# Shaping a Minibinder Against a RelE/ParE Family Toxin

An arginine on a strand of the target offers a binder two kinds of grip: a charged side chain and a backbone open to hydrogen bonding. Beside it, helices present hydrophobic side chains and a row of glutamates. The target is a type II toxin-antitoxin system RelE/ParE family toxin from the Rhizobium/Agrobacterium group, and its partner is an 88-residue minibinder. All structures and binding outcomes here are computed rather than measured.

Target sequence: MPYEVVRHPLVKSDLLNITIFIGEYAGYDLAEAKIEQIEKTLHSLTDFPHIGNRRDEIYKDLRIAISAEKAVICFTVNDETMSIFIVCISYAGADWQARVKERG

Starting binder: PSDDEIYDEIEKILAQNANSKKFVEKIEKLLDKSKSSSLKLFLRLVRLFFFNKDYDSSSSSSSSSSDDEEDDTFELILKLLRRMRRKQ

Folding the sequences together gives this model.
Amino acid sequence: MPYEVVRHPLVKSDLLNITIFIGEYAGYDLAEAKIEQIEKTLHSLTDFPHIGNRRDEIYKDLRIAISAEKAVICFTVNDETMSIFIVCISYAGADWQARVKERG
Amino acid sequence: PSDDEIYDEIEKILAQNANSKKFVEKIEKLLDKSKSSSLKLFLRLVRLFFFNKDYDSSSSSSSSSSDDEEDDTFELILKLLRRMRRKQ
Repeated sequence: MPYEVVRHPLVKSDLLNITIFIGEYAGYDLAEAKIEQIEKTLHSLTDFPHIGNRRDEIYKDLRIAISAEKAVICFTVNDETMSIFIVCISYAGADWQARVKERG
Repeated sequence: PSDDEIYDEIEKILAQNANSKKFVEKIEKLLDKSKSSSLKLFLRLVRLFFFNKDYDSSSSSSSSSSDDEEDDTFELILKLLRRMRRKQ
């Protein structure tokens, strides 16, 4: 049974900012490919919610999945509710640890 | 149809649509005809914006409003659309 994905309200802004960043620097063809990879990673979490690396020292139960080579997807998993909470998505060295601590 | 005609139709759908599920379905049908990477990207973000539930992170809010979140979503979509049209 797939997990439900829920996200912080600012994740939509994260995705938009990543799209614009890549599109403006490298073209929207590349941005499309990178967003597709991020989309696939996000969808795979519904079937495989425990992928990625645990980083409990940053935030309790935090997991990190790398997508599109440079994207860091920060999330937590609640097995009782069968849900995943996406805390933030950062790209190309953006400070995801600070975002997790602020949003989490 | 040309990319400009498709962008014009997307703007019409955004201006008229009060039902987000109908909006996504109309956009998917419209973009099924396009091979443009820019339009594919637009569709992916629209699907991502409506695929996952947003969670209200504000604990100090005395009232919740899903309409405010949907307004923010449509504003983000319009910002993206305008950016992509200028790039052309």

That arginine, target Arg7, meets the end of binder helix 3 and the following loop. Helix 3 also sets Leu41 among target Thr19, Tyr28, Ala31 and Ile35, while helix 4 lies along target Lys12, Leu16 and Ile20. Each trial mutates the baseline, the best binder so far.

## Trial 1: Arg44Lys/Leu48Ala

The Arg44Lys/Leu48Ala variant is predicted to be about as good a binder as the baseline. On binder helix 3, Arg44 forms salt bridges with target Glu32, Glu36 and Glu39, whereas lysine keeps only Glu32. Alanine gives up Leu48's contacts with target Arg7, Leu15 and Glu39. The binder shifts, and new packing on target Ser13, Leu16 and Ile20 may compensate. Neither mutation is kept.

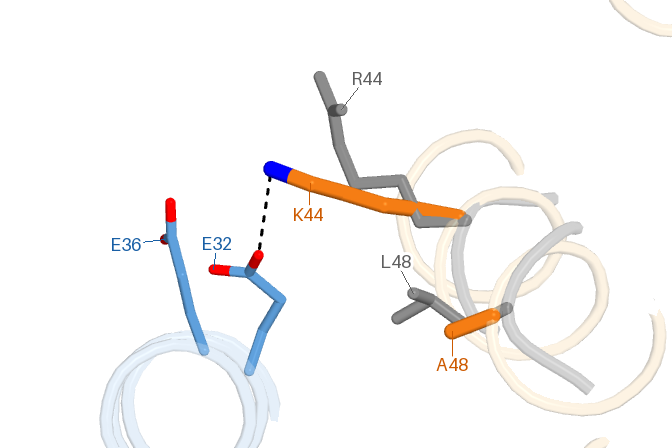
Arg44Lys/Leu48Ala near target Glu32 and Glu36, with the old binder overlaid on the new pose, old side chains gray, new ones orange and target residues blue. Dashes in these pictures mark polar contacts in a single prediction; the text follows the consensus of the predictions, so the two can differ.

## Trial 2: Leu48Tyr/Phe49Trp

The Leu48Tyr/Phe49Trp variant binds worse in the prediction. Both original residues end helix 3 with backbone hydrogen bonds to target Arg7, and binder Phe49 rests against target Lys12. The variant cannot be placed reliably, so crowding by the larger rings is only a possible explanation. The baseline stands.

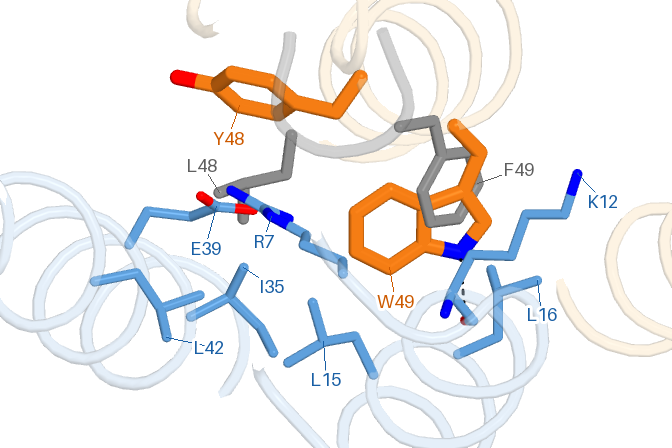
Leu48Tyr/Phe49Trp with target Arg7, Lys12, Leu15 and Glu39.

## Trial 3: Leu41Tyr/Leu48Phe

Leu41Tyr/Leu48Phe points to a large loss of predicted affinity. Binder Leu41 nestles among target Thr19, Tyr28, Ala31, Glu32 and Ile35, while Leu48 lies against target Leu15 and Glu39. Rigid rings may fit these spaces poorly, though no dependable complex emerges to show it. Both leucines stay.

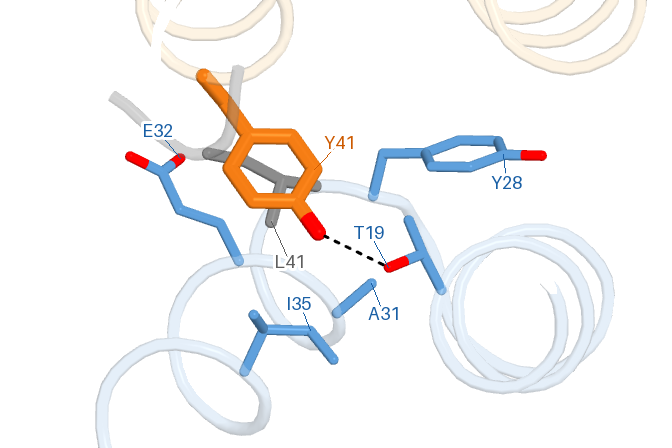
Leu41Tyr with target Thr19, Tyr28, Ala31, Glu32 and Ile35.

## Trial 4: Asp56Asn/Leu80Ile

With Asp56Asn/Leu80Ile, the binder is expected to bind less tightly. Its loop residue Asp56 only grazes target Pro9, and Leu80 on helix 4 covers target Leu16. Isoleucine branches near the backbone and may suit that helix less well, but the variant's placement is too uncertain to tell. The pair is dropped.

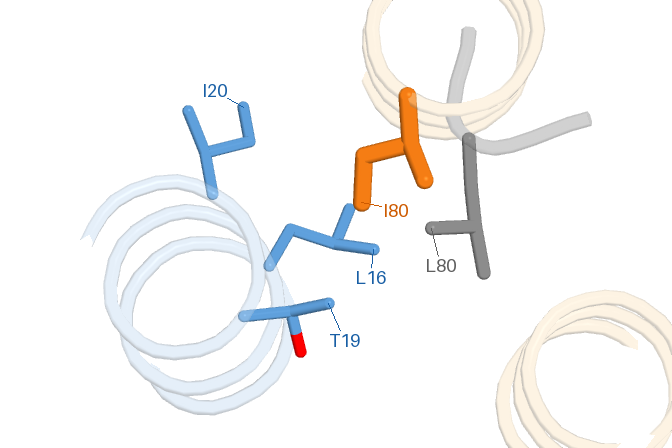
Leu80Ile with target Leu16, Thr19 and Ile20.

## Trial 5: Arg44Gln/Phe50Leu

Following Arg44Gln/Phe50Leu, computed affinity decreases. Neutral glutamine forfeits the arginine's salt bridges and merely brushes target Glu32, and the binder shifts. Position 50, also on helix 3, has no lasting target contact in either form. Since lysine is tolerated in trial 1, positive charge at binder position 44 may matter. The baseline is unchanged.

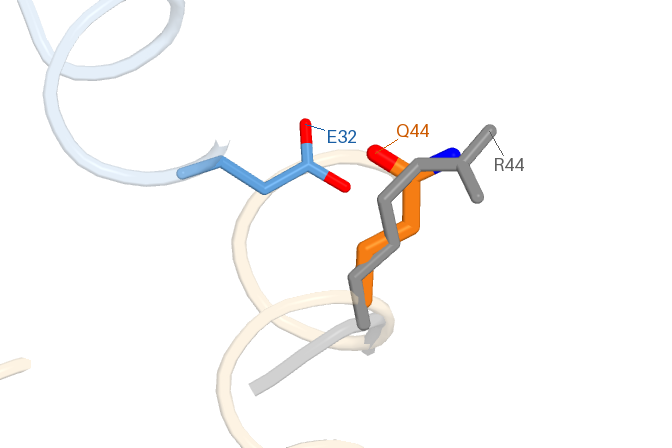
Arg44Gln beside target Glu32, with the old binder overlaid on the new pose.

## Trial 6: Lys40Arg/Met84Phe

The Lys40Arg/Met84Phe variant is predicted to be a better binder than the baseline. On helix 3, Lys40 simply leans on target Glu32, whereas arginine adds a salt bridge. On helix 4, phenylalanine takes over methionine's contact with target Tyr28, pairing ring with ring. Either change could account for the gain, which comes despite binder Lys53 losing contacts along the target strand. Both mutations enter the baseline.

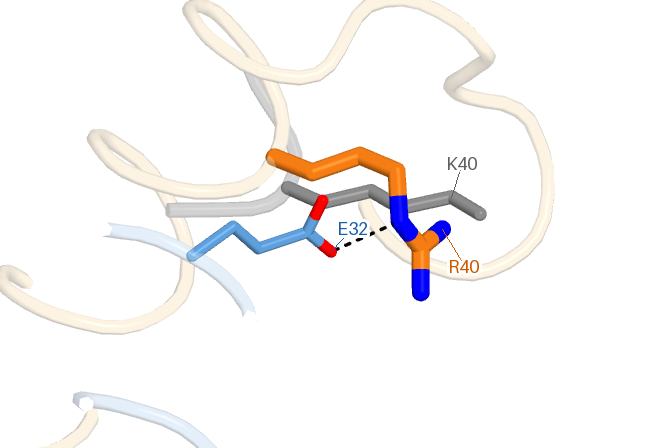
Lys40Arg beside target Glu32.

## Trial 7: Arg44Lys/Phe49Met

The Arg44Lys/Phe49Met variant is modelled as binding far worse, and its position on the target is unresolved. Lysine lacks the broad guanidinium group with which binder Arg44 spans the target glutamates, and methionine removes the ring lying against target Lys12. Trial 1 tolerates the same lysine in another setting, so suspicion falls more on Phe49Met. Neither is retained.

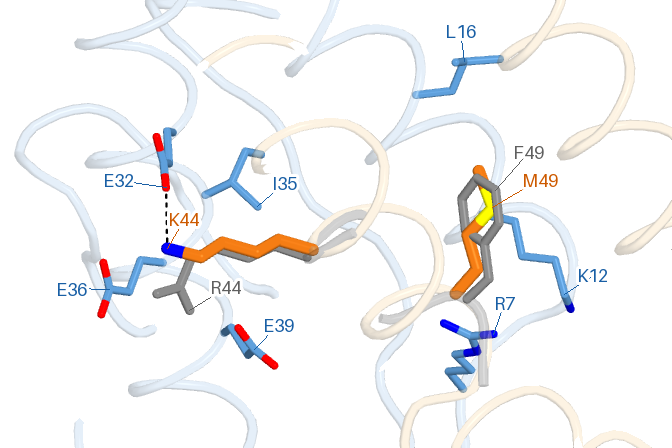
Arg44Lys/Phe49Met with target Arg7, Lys12, Glu32, Glu36 and Glu39.

## Trial 8: Ser38Met/Phe51Trp

Ser38Met/Phe51Trp points to a large gain in predicted affinity. In the binder loop, tryptophan preserves phenylalanine's packing against target Val5, Leu42 and His43 and adds a hydrogen bond to His43, chemistry suited to its indole NH. On helix 3, methionine offers target Tyr28 more nonpolar surface than serine does. Their contributions cannot be separated, and both are carried forward.

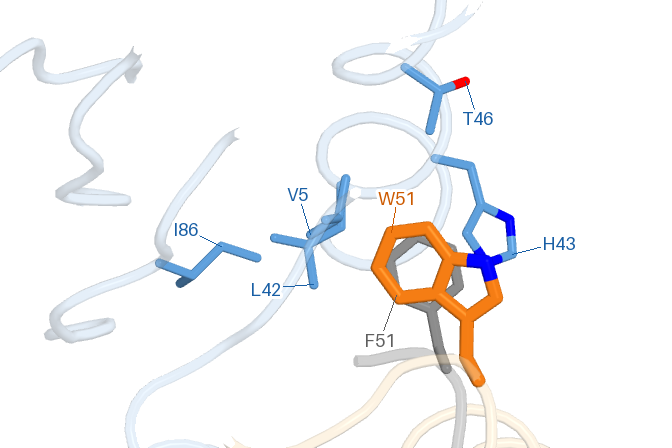
Phe51Trp with target Val5, Leu42, His43, Thr46 and Ile86.

## Trial 9: Asn52Met/Asp72Glu

With Asn52Met/Asp72Glu, the binder is expected to bind far less tightly. Its loop residue Asn52 hydrogen-bonds to target Arg7. Methionine reaches target Val11 but loses that bonding, and the hydrogen bonds from binder Leu48 and Trp51 vanish too. Position 72 on helix 4 makes no steady contact either way, so the disrupted polar network is the likelier cause. The baseline holds.

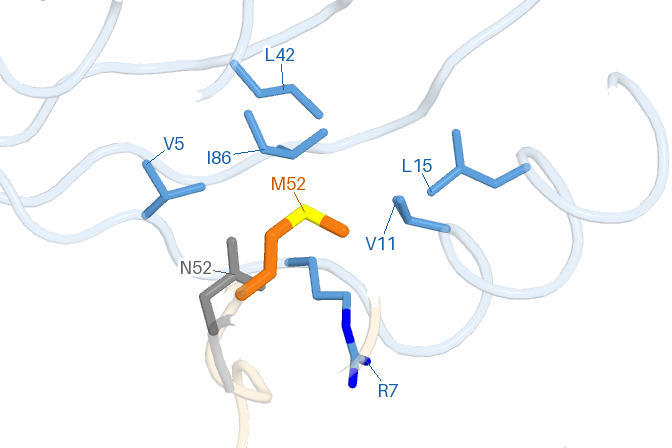
Asn52Met with target Val5, Arg7 and Val11.

## Trial 10: Glu69Gln/Leu80Tyr

Following Glu69Gln/Leu80Tyr, both on helix 4, computed affinity decreases sharply. Neither residue at position 69 engages the target consistently. Tyrosine keeps leucine's contact with target Leu16 and reaches Thr19, which binder Phe84 no longer touches. The rings may compete for space, but the contacts do not readily explain so large a loss. The pair is discarded.

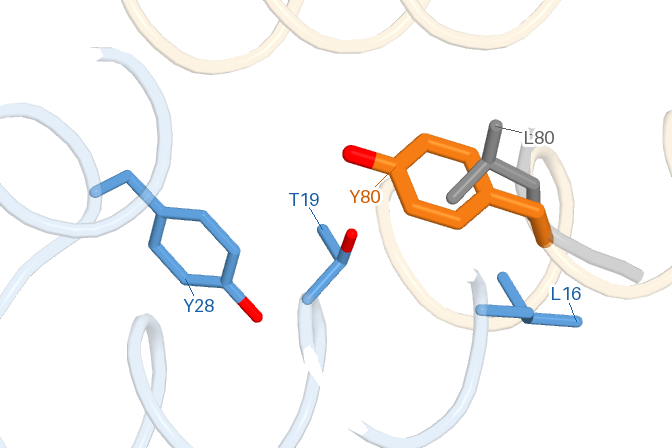
Leu80Tyr with target Leu16, Thr19 and Tyr28.

## Trial 11: Asn52Met/Glu69Gln

The Asn52Met/Glu69Gln variant is predicted to be a worse binder than the baseline. Methionine again touches target Val5 and Arg7 without asparagine's hydrogen bonds, and those from binder Leu48 and Trp51 again disappear. Binder position 69 still lacks a steady partner. The repetition suggests that Asn52 organizes this loop, and the baseline keeps it along with Glu69.

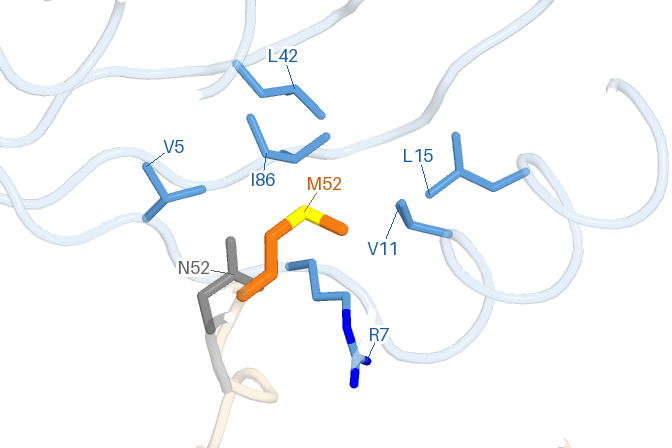
Asn52Met amid target Val5, Arg7, Val11, Leu15, Leu42 and Ile86.

## Trial 12: Asp72Glu/Thr73Ser

The Asp72Glu/Thr73Ser variant binds about the same in the prediction. On helix 4, serine exchanges threonine's packing against target Lys12 for a hydrogen bond, and the longer glutamate just reaches that lysine. Binder Phe84 meanwhile loses target Thr19 and Ile20, so gains and losses may cancel. Neither mutation is adopted.

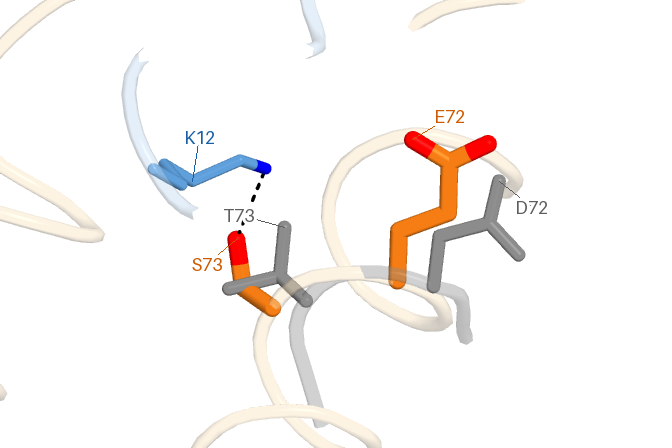
Asp72Glu/Thr73Ser beside target Lys12.

## Trial 13: Met38Phe/Leu76Lys

Met38Phe/Leu76Lys signals a large loss of predicted affinity. Phenylalanine still meets target Tyr28, as methionine does. On helix 4, Leu76 lies against target Lys12, whereas the new lysine contacts target Leu16 instead, perhaps repelled by the like charge. Binder Phe84 also loses target Thr19 and Ile20, though trial 12 tolerates that. Either mutation could be responsible, and both are dropped.

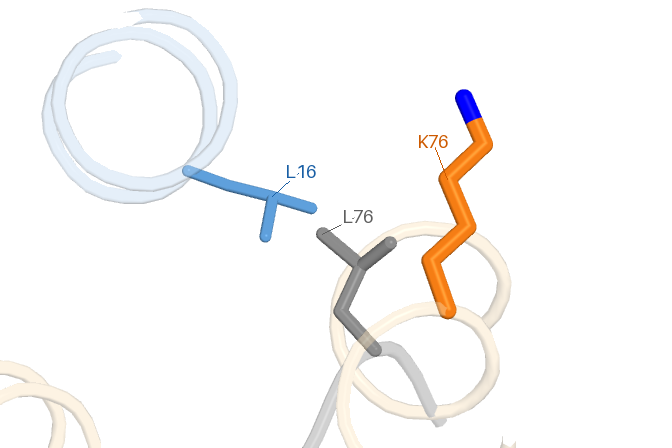
Leu76Lys beside target Leu16, with the old binder overlaid on the new pose.

## Trial 14: Leu48Tyr/Leu76Arg

With Leu48Tyr/Leu76Arg, the binder is expected to bind much less tightly. Tyrosine gains a hydrogen bond to target Glu39 but loses leucine's backbone bond to Arg7. Arginine trades target Lys12 for Leu16 and a hydrogen bond to Asn17. The binder shifts, and its Trp51 leaves target Val5 and Leu42, which plausibly outweighs the new bonds. The baseline stands.

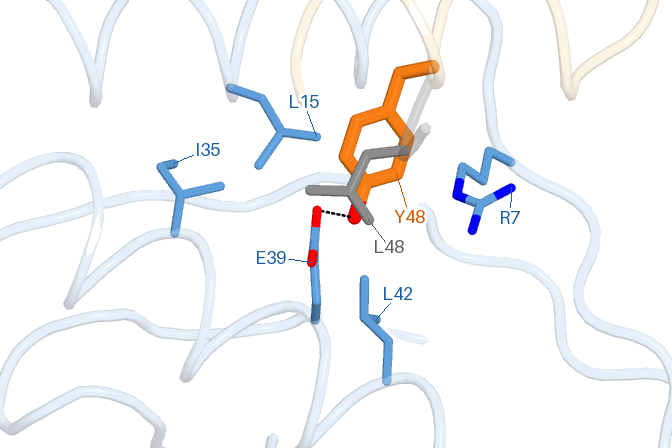
Leu48Tyr with target Arg7, Leu15, Ile35, Glu39 and Leu42.

## Trial 15: Phe49Met/Leu80Arg

Following Phe49Met/Leu80Arg, computed affinity falls steeply. Methionine retains phenylalanine's contacts with target Arg7 and Lys12, though perhaps less snugly. Arginine touches target Leu16, as leucine does, and also Ile20, bringing charge to a hydrophobic surface where it is probably costly. Binder Arg44 also loses its salt bridge to target Glu39. Neither mutation is kept.

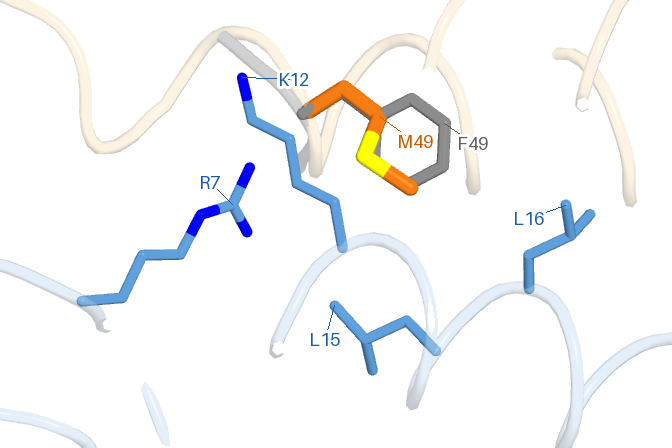
Phe49Met with target Arg7, Lys12, Leu15 and Leu16.

## Trial 16: Asp54Pro/Leu80Asn

The Asp54Pro/Leu80Asn variant is predicted to be a worse binder than the baseline. In the binder loop, Asp54 forms salt bridges with target Arg7 and Lys12, while uncharged proline scarcely reaches Arg7. Asparagine still touches target Leu16 but is a polar substitute for leucine. Both changes plausibly weaken the chemical match, and they are set aside.

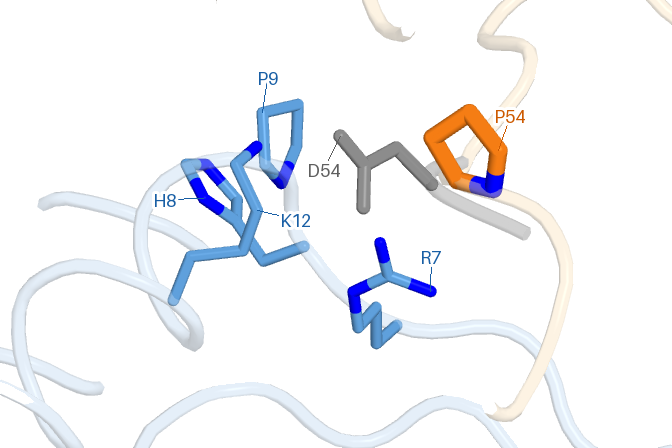
Asp54Pro with target Arg7, His8, Pro9 and Lys12.

## The resulting design

The best design is that of trial 8, carrying Ser38Met/Lys40Arg/Phe51Trp/Met84Phe. It is predicted to bind far better than the start, with a confidently modelled interface.

Final binder: PSDDEIYDEIEKILAQNANSKKFVEKIEKLLDKSKSSMLRLFLRLVRLFFWNKDYDSSSSSSSSSSDDEEDDTFELILKLLRRFRRKQ

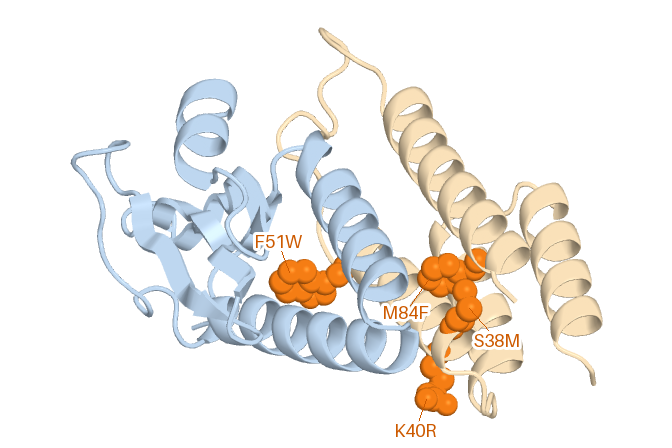
The final complex, with the target pale blue, the binder pale orange and the side chains that differ from the start as orange spheres.

## What this target wants

Around target Arg7, the predictions favor a polar network: Asn52 for hydrogen bonds, acidic Asp54 for salt bridges, and backbone bonds involving binder Leu48, Phe49, Lys53 and Tyr55. Nearby, binder Trp51 supplies a large ring against target Val5 and Leu42 that can also hydrogen-bond to His43.

Along the target helices, they favor arginines at binder positions 40 and 44, facing the glutamates. Nonpolar side chains cover much of the rest, with leucines at binder positions 41, 48, 76 and 80, phenylalanine at 49, and Met38 and Phe84 against target Tyr28.

Because every mutation is tested in a pair, preferences at single positions remain inferences. Within that limit, the predictions disfavor aromatic rings at binder positions 41 and 48, positive charge at 76, neutral glutamine at 44, proline at 54, and every replacement tried for Phe49, Asn52 and Leu80. An added contact appears to be worth little when it disturbs the hydrogen bonds and packing already in place.